The target was an ESX-1 secretion-associated protein from Streptomyces, or possibly one domain of it. Its site was largely helical and ran along the C-terminal stretch, with contributions from the middle of the chain and the N-terminus. The binder was an antibody Fv, numbered here sequentially along each chain rather than by an antibody scheme.

Target sequence: MTTKTVTINSLITDYAQDIAAEAGLDAADYPKTAAGLSKLLTDVAHGISRIDNIHSWLTDAAADLDALHRVDATSDQRNAVLARVDARLYEAHYDLT

Starting Fv: VH: QVQLKESGPGLVAPSQSLSITCTVSGFSLTSYGVNWVRQPPGKGLEWLGMISLLGRLAYNSALKSRLSISKDNSKSQVFLKMNSLHTDDTARYYCARRARSDMDYWGQGTTLTVSS VL: DIQMTQSPASLSASVGETVTITCRASGNIRIFLAWYQQKQGKSPQLLVYYASELEDGVPSRFSGSGSGTQYSLKINSLQPEDFGSYYCQHWYDDSATFGGGTKLEIK

All structures and binding effects were predicted, not measured, and may be mistaken. In the starting model, both antibody chains surrounded target Tyr94. The heavy chain also reached target Asn53, Trp57, Glu91, Asp95 and Leu96, while the light chain covered target Met1, Ala87 and Tyr90. Each variant was compared with the parent sequence, meaning the best design up to that point.

## Variant 1: light-chain position 32

Light-chain F32L scored about level with the parent sequence. Leucine kept the phenylalanine's packing on target Ala87 and Tyr90 but exchanged Met1 for Glu91. Target Glu91 also gained a hydrogen bond from light-chain Tyr50 and lost its salt bridge to heavy-chain Arg98. These trades may have cancelled out, and the substitution was not kept.

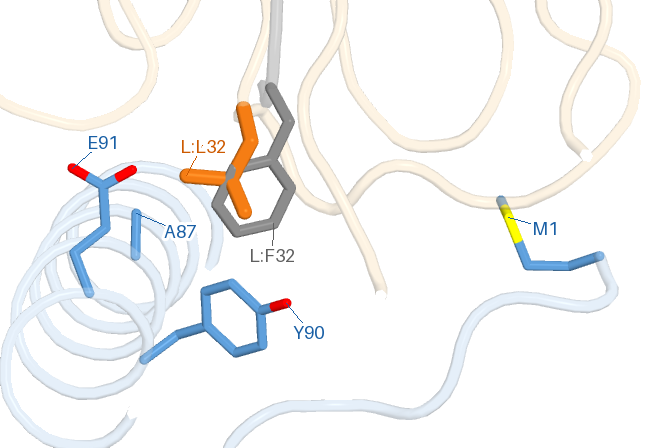
Light-chain F32L beside target Met1, Ala87, Tyr90 and Glu91, with the old side chain gray, the new one orange and target residues blue. In every panel, a dashed line is a polar contact in that particular model; the discussion ignores those that don't recur across predictions.

## Variant 2: light-chain position 92

The predicted effect of light-chain Y92T was neutral, leaving the parent sequence unchanged. Tyrosine had rested against target Met1 and Tyr90, whereas threonine only grazed Tyr90. Light-chain Arg30 and Phe32 also let go of target Met1, suggesting that this terminal residue contributed little.

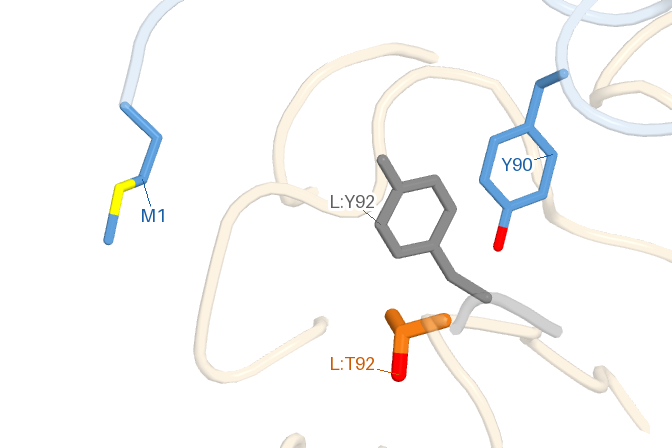
Light-chain Y92T with target Met1 and Tyr90.

## Variant 3: heavy-chain 54 and 56, light-chain 93

Heavy-chain L54F and R56D with light-chain D93Y scored far below the parent sequence. The original residues had contacted target Leu96, Tyr94 and Tyr90, respectively. The variant could not be placed reliably on the target, so its contacts offered no explanation.

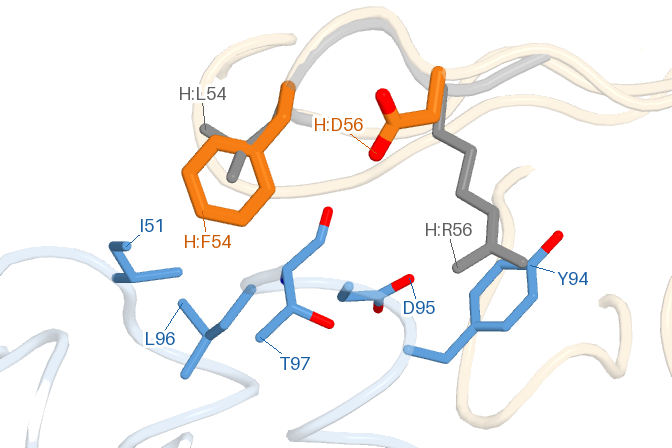
Heavy-chain L54F and R56D, overlaid on the parent's pose, near target Tyr94, Asp95, Leu96 and Thr97.

## Variant 4: heavy-chain position 99

Heavy-chain A99Y outperformed the parent sequence in silico and replaced it. Alanine had scarcely reached target Asn53 and Trp57. Tyrosine packed against Asn53 and hydrogen-bonded to target Ser56, so its large, polar-tipped ring probably filled unused space. The gain came despite some reshuffling of the bonds to target Glu91.

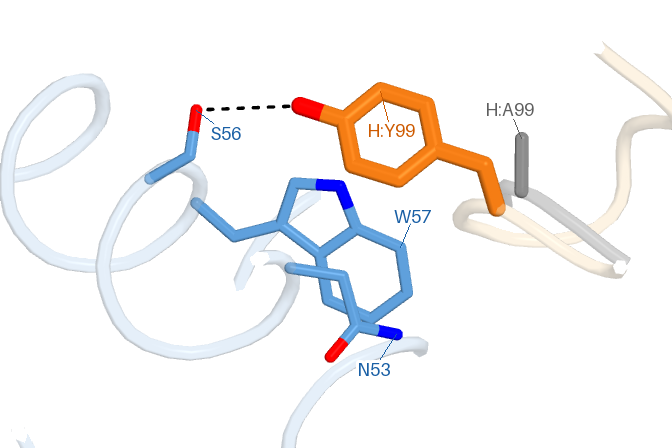
Heavy-chain A99Y with target Asn53, Ser56 and Trp57.

## Variant 5: heavy-chain 32, light-chain 28 and 91

Combining heavy-chain Y32K with light-chain N28D and W91F was computed to be unfavorable. Heavy-chain Tyr32 had packed on target Asp52 and Asn53, and light-chain Trp91 on target Tyr90 and Tyr94. Neither replacement held a steady contact. Light-chain Asp28 gave up target Met1 and merely brushed Lys4. Lost aromatic packing was a plausible cause.

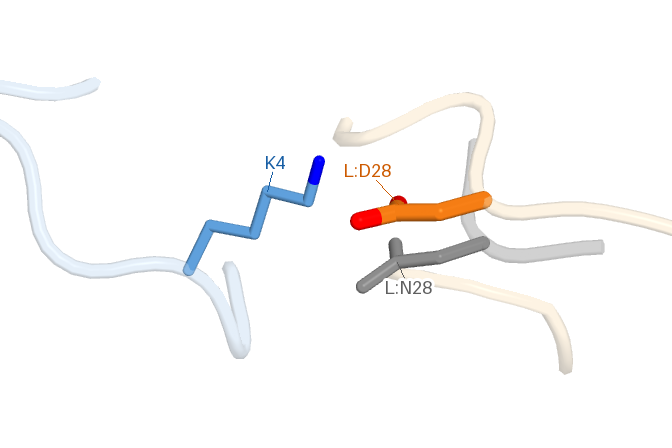
Light-chain N28D near target Lys4, with the parent overlaid on the variant's pose.

## Variant 6: heavy-chain 31, light-chain 53, 91 and 96

Heavy-chain S31F with light-chain E53S, W91L and A96G underperformed by a wide margin in silico. The phenylalanine added packing on target Ile51, but light-chain Ser53 lost the glutamate's salt bridge to target Arg84, and light-chain Leu91 lost both target tyrosines. Light-chain position 96 made no lasting contact either way. The losses apparently outweighed the gains.

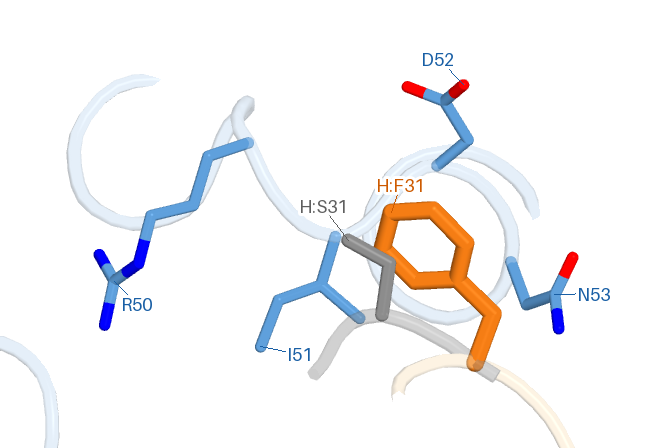
Heavy-chain S31F with target Arg50, Ile51, Asp52 and Asn53.

## Variant 7: heavy-chain position 52

For heavy-chain S52K, the predicted effect was negative. Serine had only skimmed target Asp95, while lysine packed on target Tyr94 and hydrogen-bonded to its backbone. However, heavy-chain Arg56 moved from target Tyr94 to Thr97, and heavy-chain Tyr99 lost its bond to target Ser56. In this background, the new contacts seemed to come at the expense of existing ones.

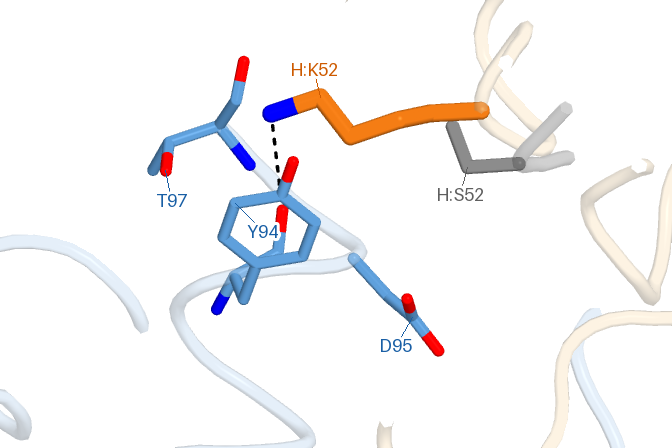
Heavy-chain S52K with target Tyr94, Asp95 and Thr97.

## Variant 8: heavy-chain 54 and 98, light-chain 30 and 31

Heavy-chain L54Y and R98H with light-chain R30Y and I31L were computed to be strongly unfavorable. The two arginines had formed salt bridges, heavy-chain Arg98 with target Asp95 and light-chain Arg30 with target Asp86. The leucine and isoleucine had packed on target Leu96 and Ala87. No dependable pose emerged, leaving the cause unresolved.

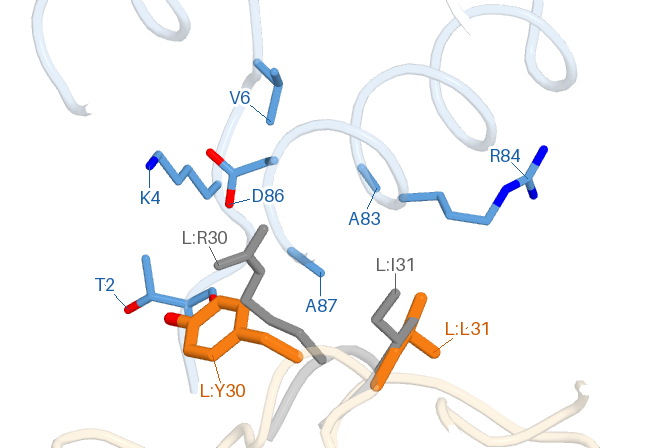
Light-chain R30Y and I31L, overlaid on the parent's pose, near target Lys4, Asp86 and Ala87.

## Variant 9: heavy-chain 52, light-chain 32, 93 and 95

Heavy-chain S52K with light-chain F32W, D93K and S95P scored above the parent sequence, and all four were carried forward. Light-chain Trp32 kept the packing on target Ala87 and Tyr90 and added a hydrogen bond to Glu91, which phenylalanine, lacking an indole NH, could not offer. Light-chain Lys93 preserved a backbone bond to target Tyr90, while light-chain Pro95 stayed out of contact.

The pose shifted, with heavy-chain Lys52 against target Tyr94 and heavy-chain Arg56 at the target's C-terminus. Since S52K alone had scored lower, the light-chain substitutions probably mattered, though none was isolated.

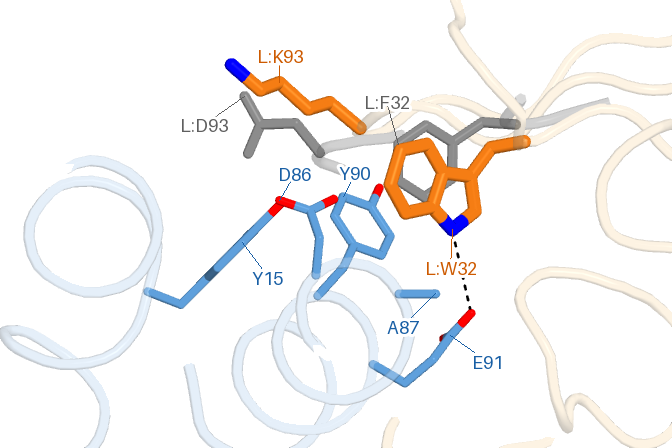
Light-chain F32W and D93K near target Ala87, Tyr90 and Glu91, with the parent overlaid on the variant's pose.

## Variant 10: heavy-chain 53, 99 and 101

The predicted effect of heavy-chain L53W, Y99W and S101L was strongly negative. Heavy-chain Leu101 replaced serine's two hydrogen bonds to target Glu91 with packing, probably a poor trade beside a carboxylate. Heavy-chain Trp99 lost the tyrosine's contact with target Trp57. Heavy-chain Trp53 still covered target Ile51 and Ile54, but the neighboring heavy-chain Leu54 came off target Leu96.

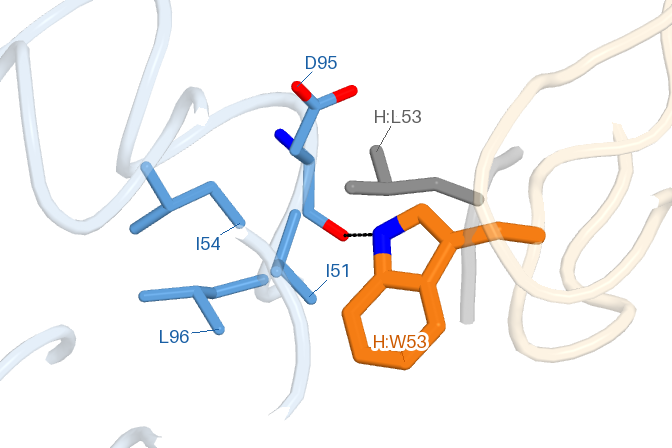
Heavy-chain L53W with target Ile51, Ile54, Asp95 and Leu96.

## Variant 11: heavy-chain 31, 54 and 99, light-chain 50

Heavy-chain S31K, L54F and Y99L with light-chain Y50S scored well below the parent sequence. The lysine formed a salt bridge with target Asp52, and the phenylalanine reached target Ile51 as well as Leu96. Yet heavy-chain Leu99 hardly met target Asn53 or Trp57, and light-chain Ser50 lost target Ala87 and Glu91. Removing two tyrosines likely cost more than the additions supplied.

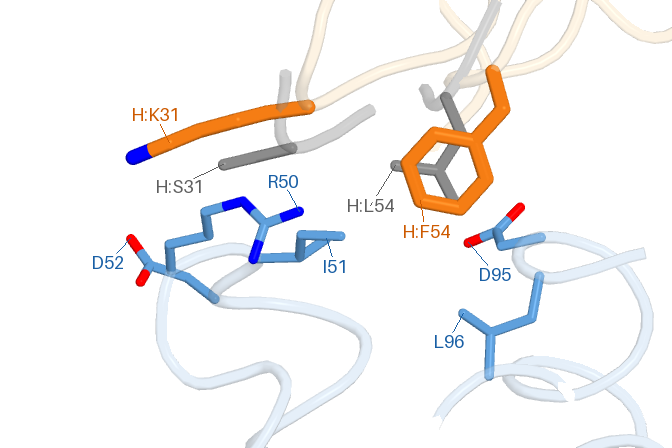
Heavy-chain L54F and S31K with target Ile51, Asp52 and Leu96.

## Variant 12: heavy-chain 54 and 101, light-chain 28 and 32

In silico, heavy-chain L54Y and S101V with light-chain N28Q and W32R greatly underperformed the parent sequence. Heavy-chain Ser101 and light-chain Trp32 had both hydrogen-bonded to target Glu91. Disturbing that pair may have contributed, but the variant's placement was too uncertain to tell.

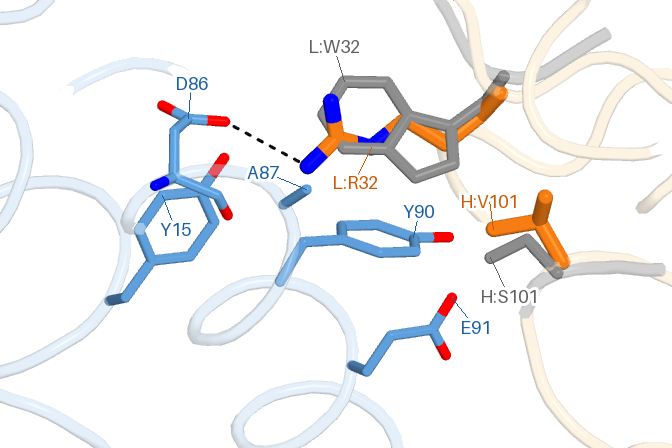
Light-chain W32R and heavy-chain S101V with target Ala87, Tyr90 and Glu91.

## Variant 13: heavy-chain 56 and 98, light-chain 93

Heavy-chain R56N and R98H with light-chain K93S were computed to be favorable and entered the parent sequence. Heavy-chain Asn56 kept its hold on target Thr97, and heavy-chain His98 stayed against target Tyr94. The arginines' salt bridges to target Glu22, Glu91 and Asp95 disappeared, and light-chain Ser93 barely reached target Tyr90.

Meanwhile, light-chain Trp91 gained a hydrogen bond to target Tyr94, and heavy-chain Tyr32 gained one to target Asn53. Smaller side chains may have let their neighbors settle better, though no single substitution could be credited.

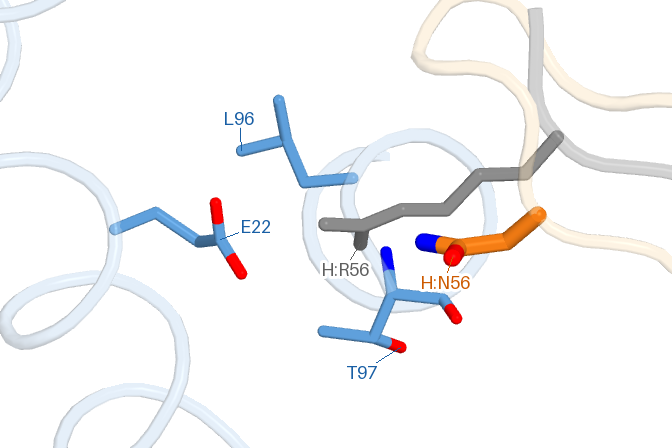
Heavy-chain R56N with target Glu22, Leu96 and Thr97.

## Variant 14: heavy-chain 98, light-chain 50 and 91

Heavy-chain H98I with light-chain Y50K and W91M had a large negative predicted effect. The histidine and tryptophan had flanked target Tyr94, and the tyrosine had hydrogen-bonded to target Glu91. Three rings were removed together, and with no trustworthy pose their separate roles remained unclear.

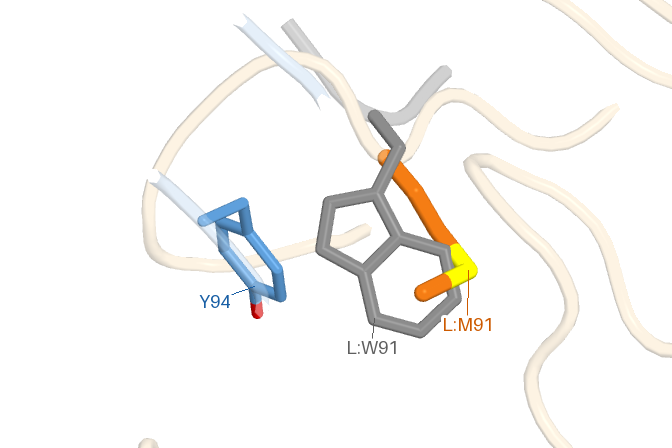
Light-chain W91M, overlaid on the parent's pose, beside target Tyr94.

## Variant 15: light-chain position 94

Light-chain D94L scored far below the parent sequence. Aspartate had both packed against and hydrogen-bonded to target Tyr94, whereas leucine made only glancing contact. Light-chain Trp91 lost its bond to that tyrosine too, and heavy-chain Arg100 left target Trp57 and Glu91. The aspartate thus appeared to support a polar network that a hydrophobic side chain could not maintain.

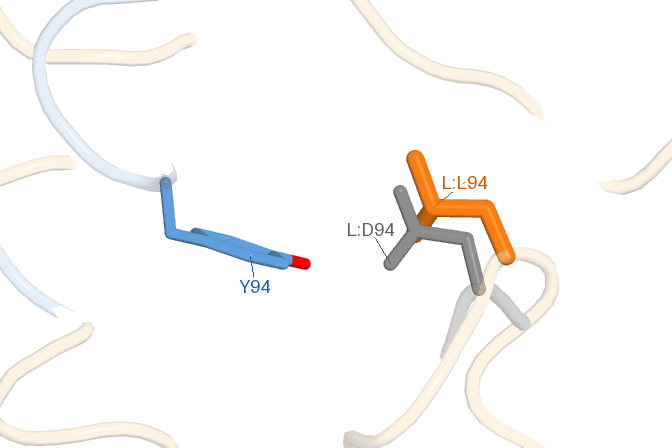
Light-chain D94L beside target Tyr94.

## Variant 16: heavy-chain position 56

Heavy-chain N56W underperformed the parent sequence in silico. Tryptophan still packed on target Thr97, but its hydrogen bond went to the backbone of Leu96 instead of Thr97. Light-chain Asn28 also lost a bond to target Thr2. The bulky ring may have suited the chain end less well, although these small changes did not fully explain the result.

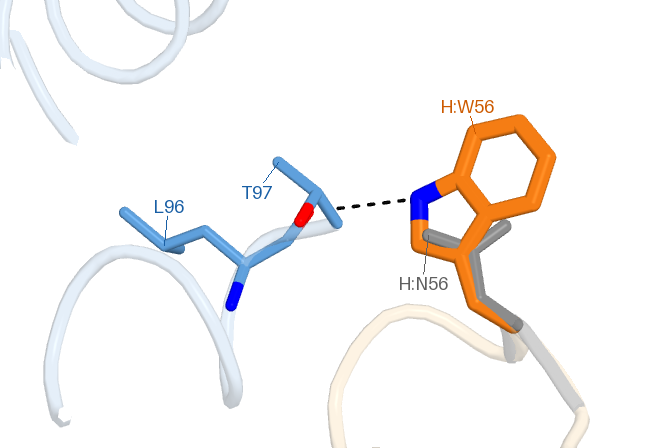
Heavy-chain N56W with target Leu96 and Thr97.

## The resulting design

Variant 13 was the best overall, scoring far above the starting Fv with a confidently predicted interface. It carried heavy-chain S52K, R56N, R98H and A99Y, and light-chain F32W, D93S and S95P.

Final Fv: VH: QVQLKESGPGLVAPSQSLSITCTVSGFSLTSYGVNWVRQPPGKGLEWLGMIKLLGNLAYNSALKSRLSISKDNSKSQVFLKMNSLHTDDTARYYCARHYRSDMDYWGQGTTLTVSS VL: DIQMTQSPASLSASVGETVTITCRASGNIRIWLAWYQQKQGKSPQLLVYYASELEDGVPSRFSGSGSGTQYSLKINSLQPEDFGSYYCQHWYSDPATFGGGTKLEIK

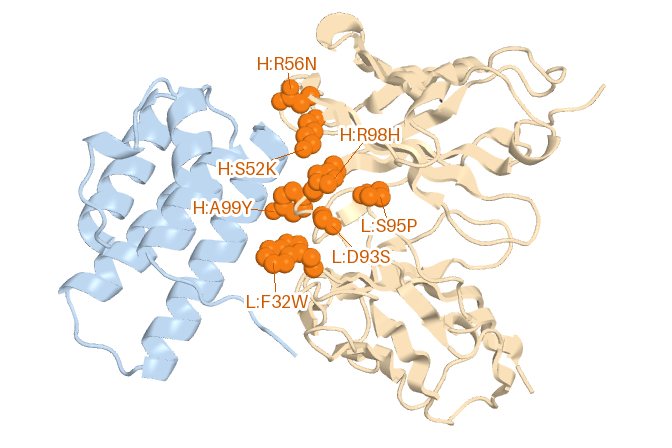
The final complex, with the target pale blue, the binder pale orange and side chains that differ from the start as orange spheres.

The predictions favored enclosing target Tyr94 with both rings and polar partners: light-chain Trp91 and Asp94, and heavy-chain Met50, Lys52 and His98. At target Glu91, they favored hydrogen-bond donors, namely heavy-chain Ser101 and light-chain Trp32 and Tyr50, while the salt bridge from heavy-chain Arg98 appeared dispensable. Target Asn53 and Trp57 suited a tyrosine at heavy-chain 99, and target Thr97 accepted a compact asparagine at heavy-chain 56.

The clearest substitutions to avoid were leucine at light-chain 94 and, less severely, tryptophan at heavy-chain 56. Replacing light-chain Trp91, or putting an aromatic residue at heavy-chain 54 or a hydrophobic one at heavy-chain 101, always scored lower, though only ever alongside other substitutions. Overall, the models favored aromatic side chains that could also hydrogen-bond, with the polar contacts around target Glu91 and Tyr94 left intact.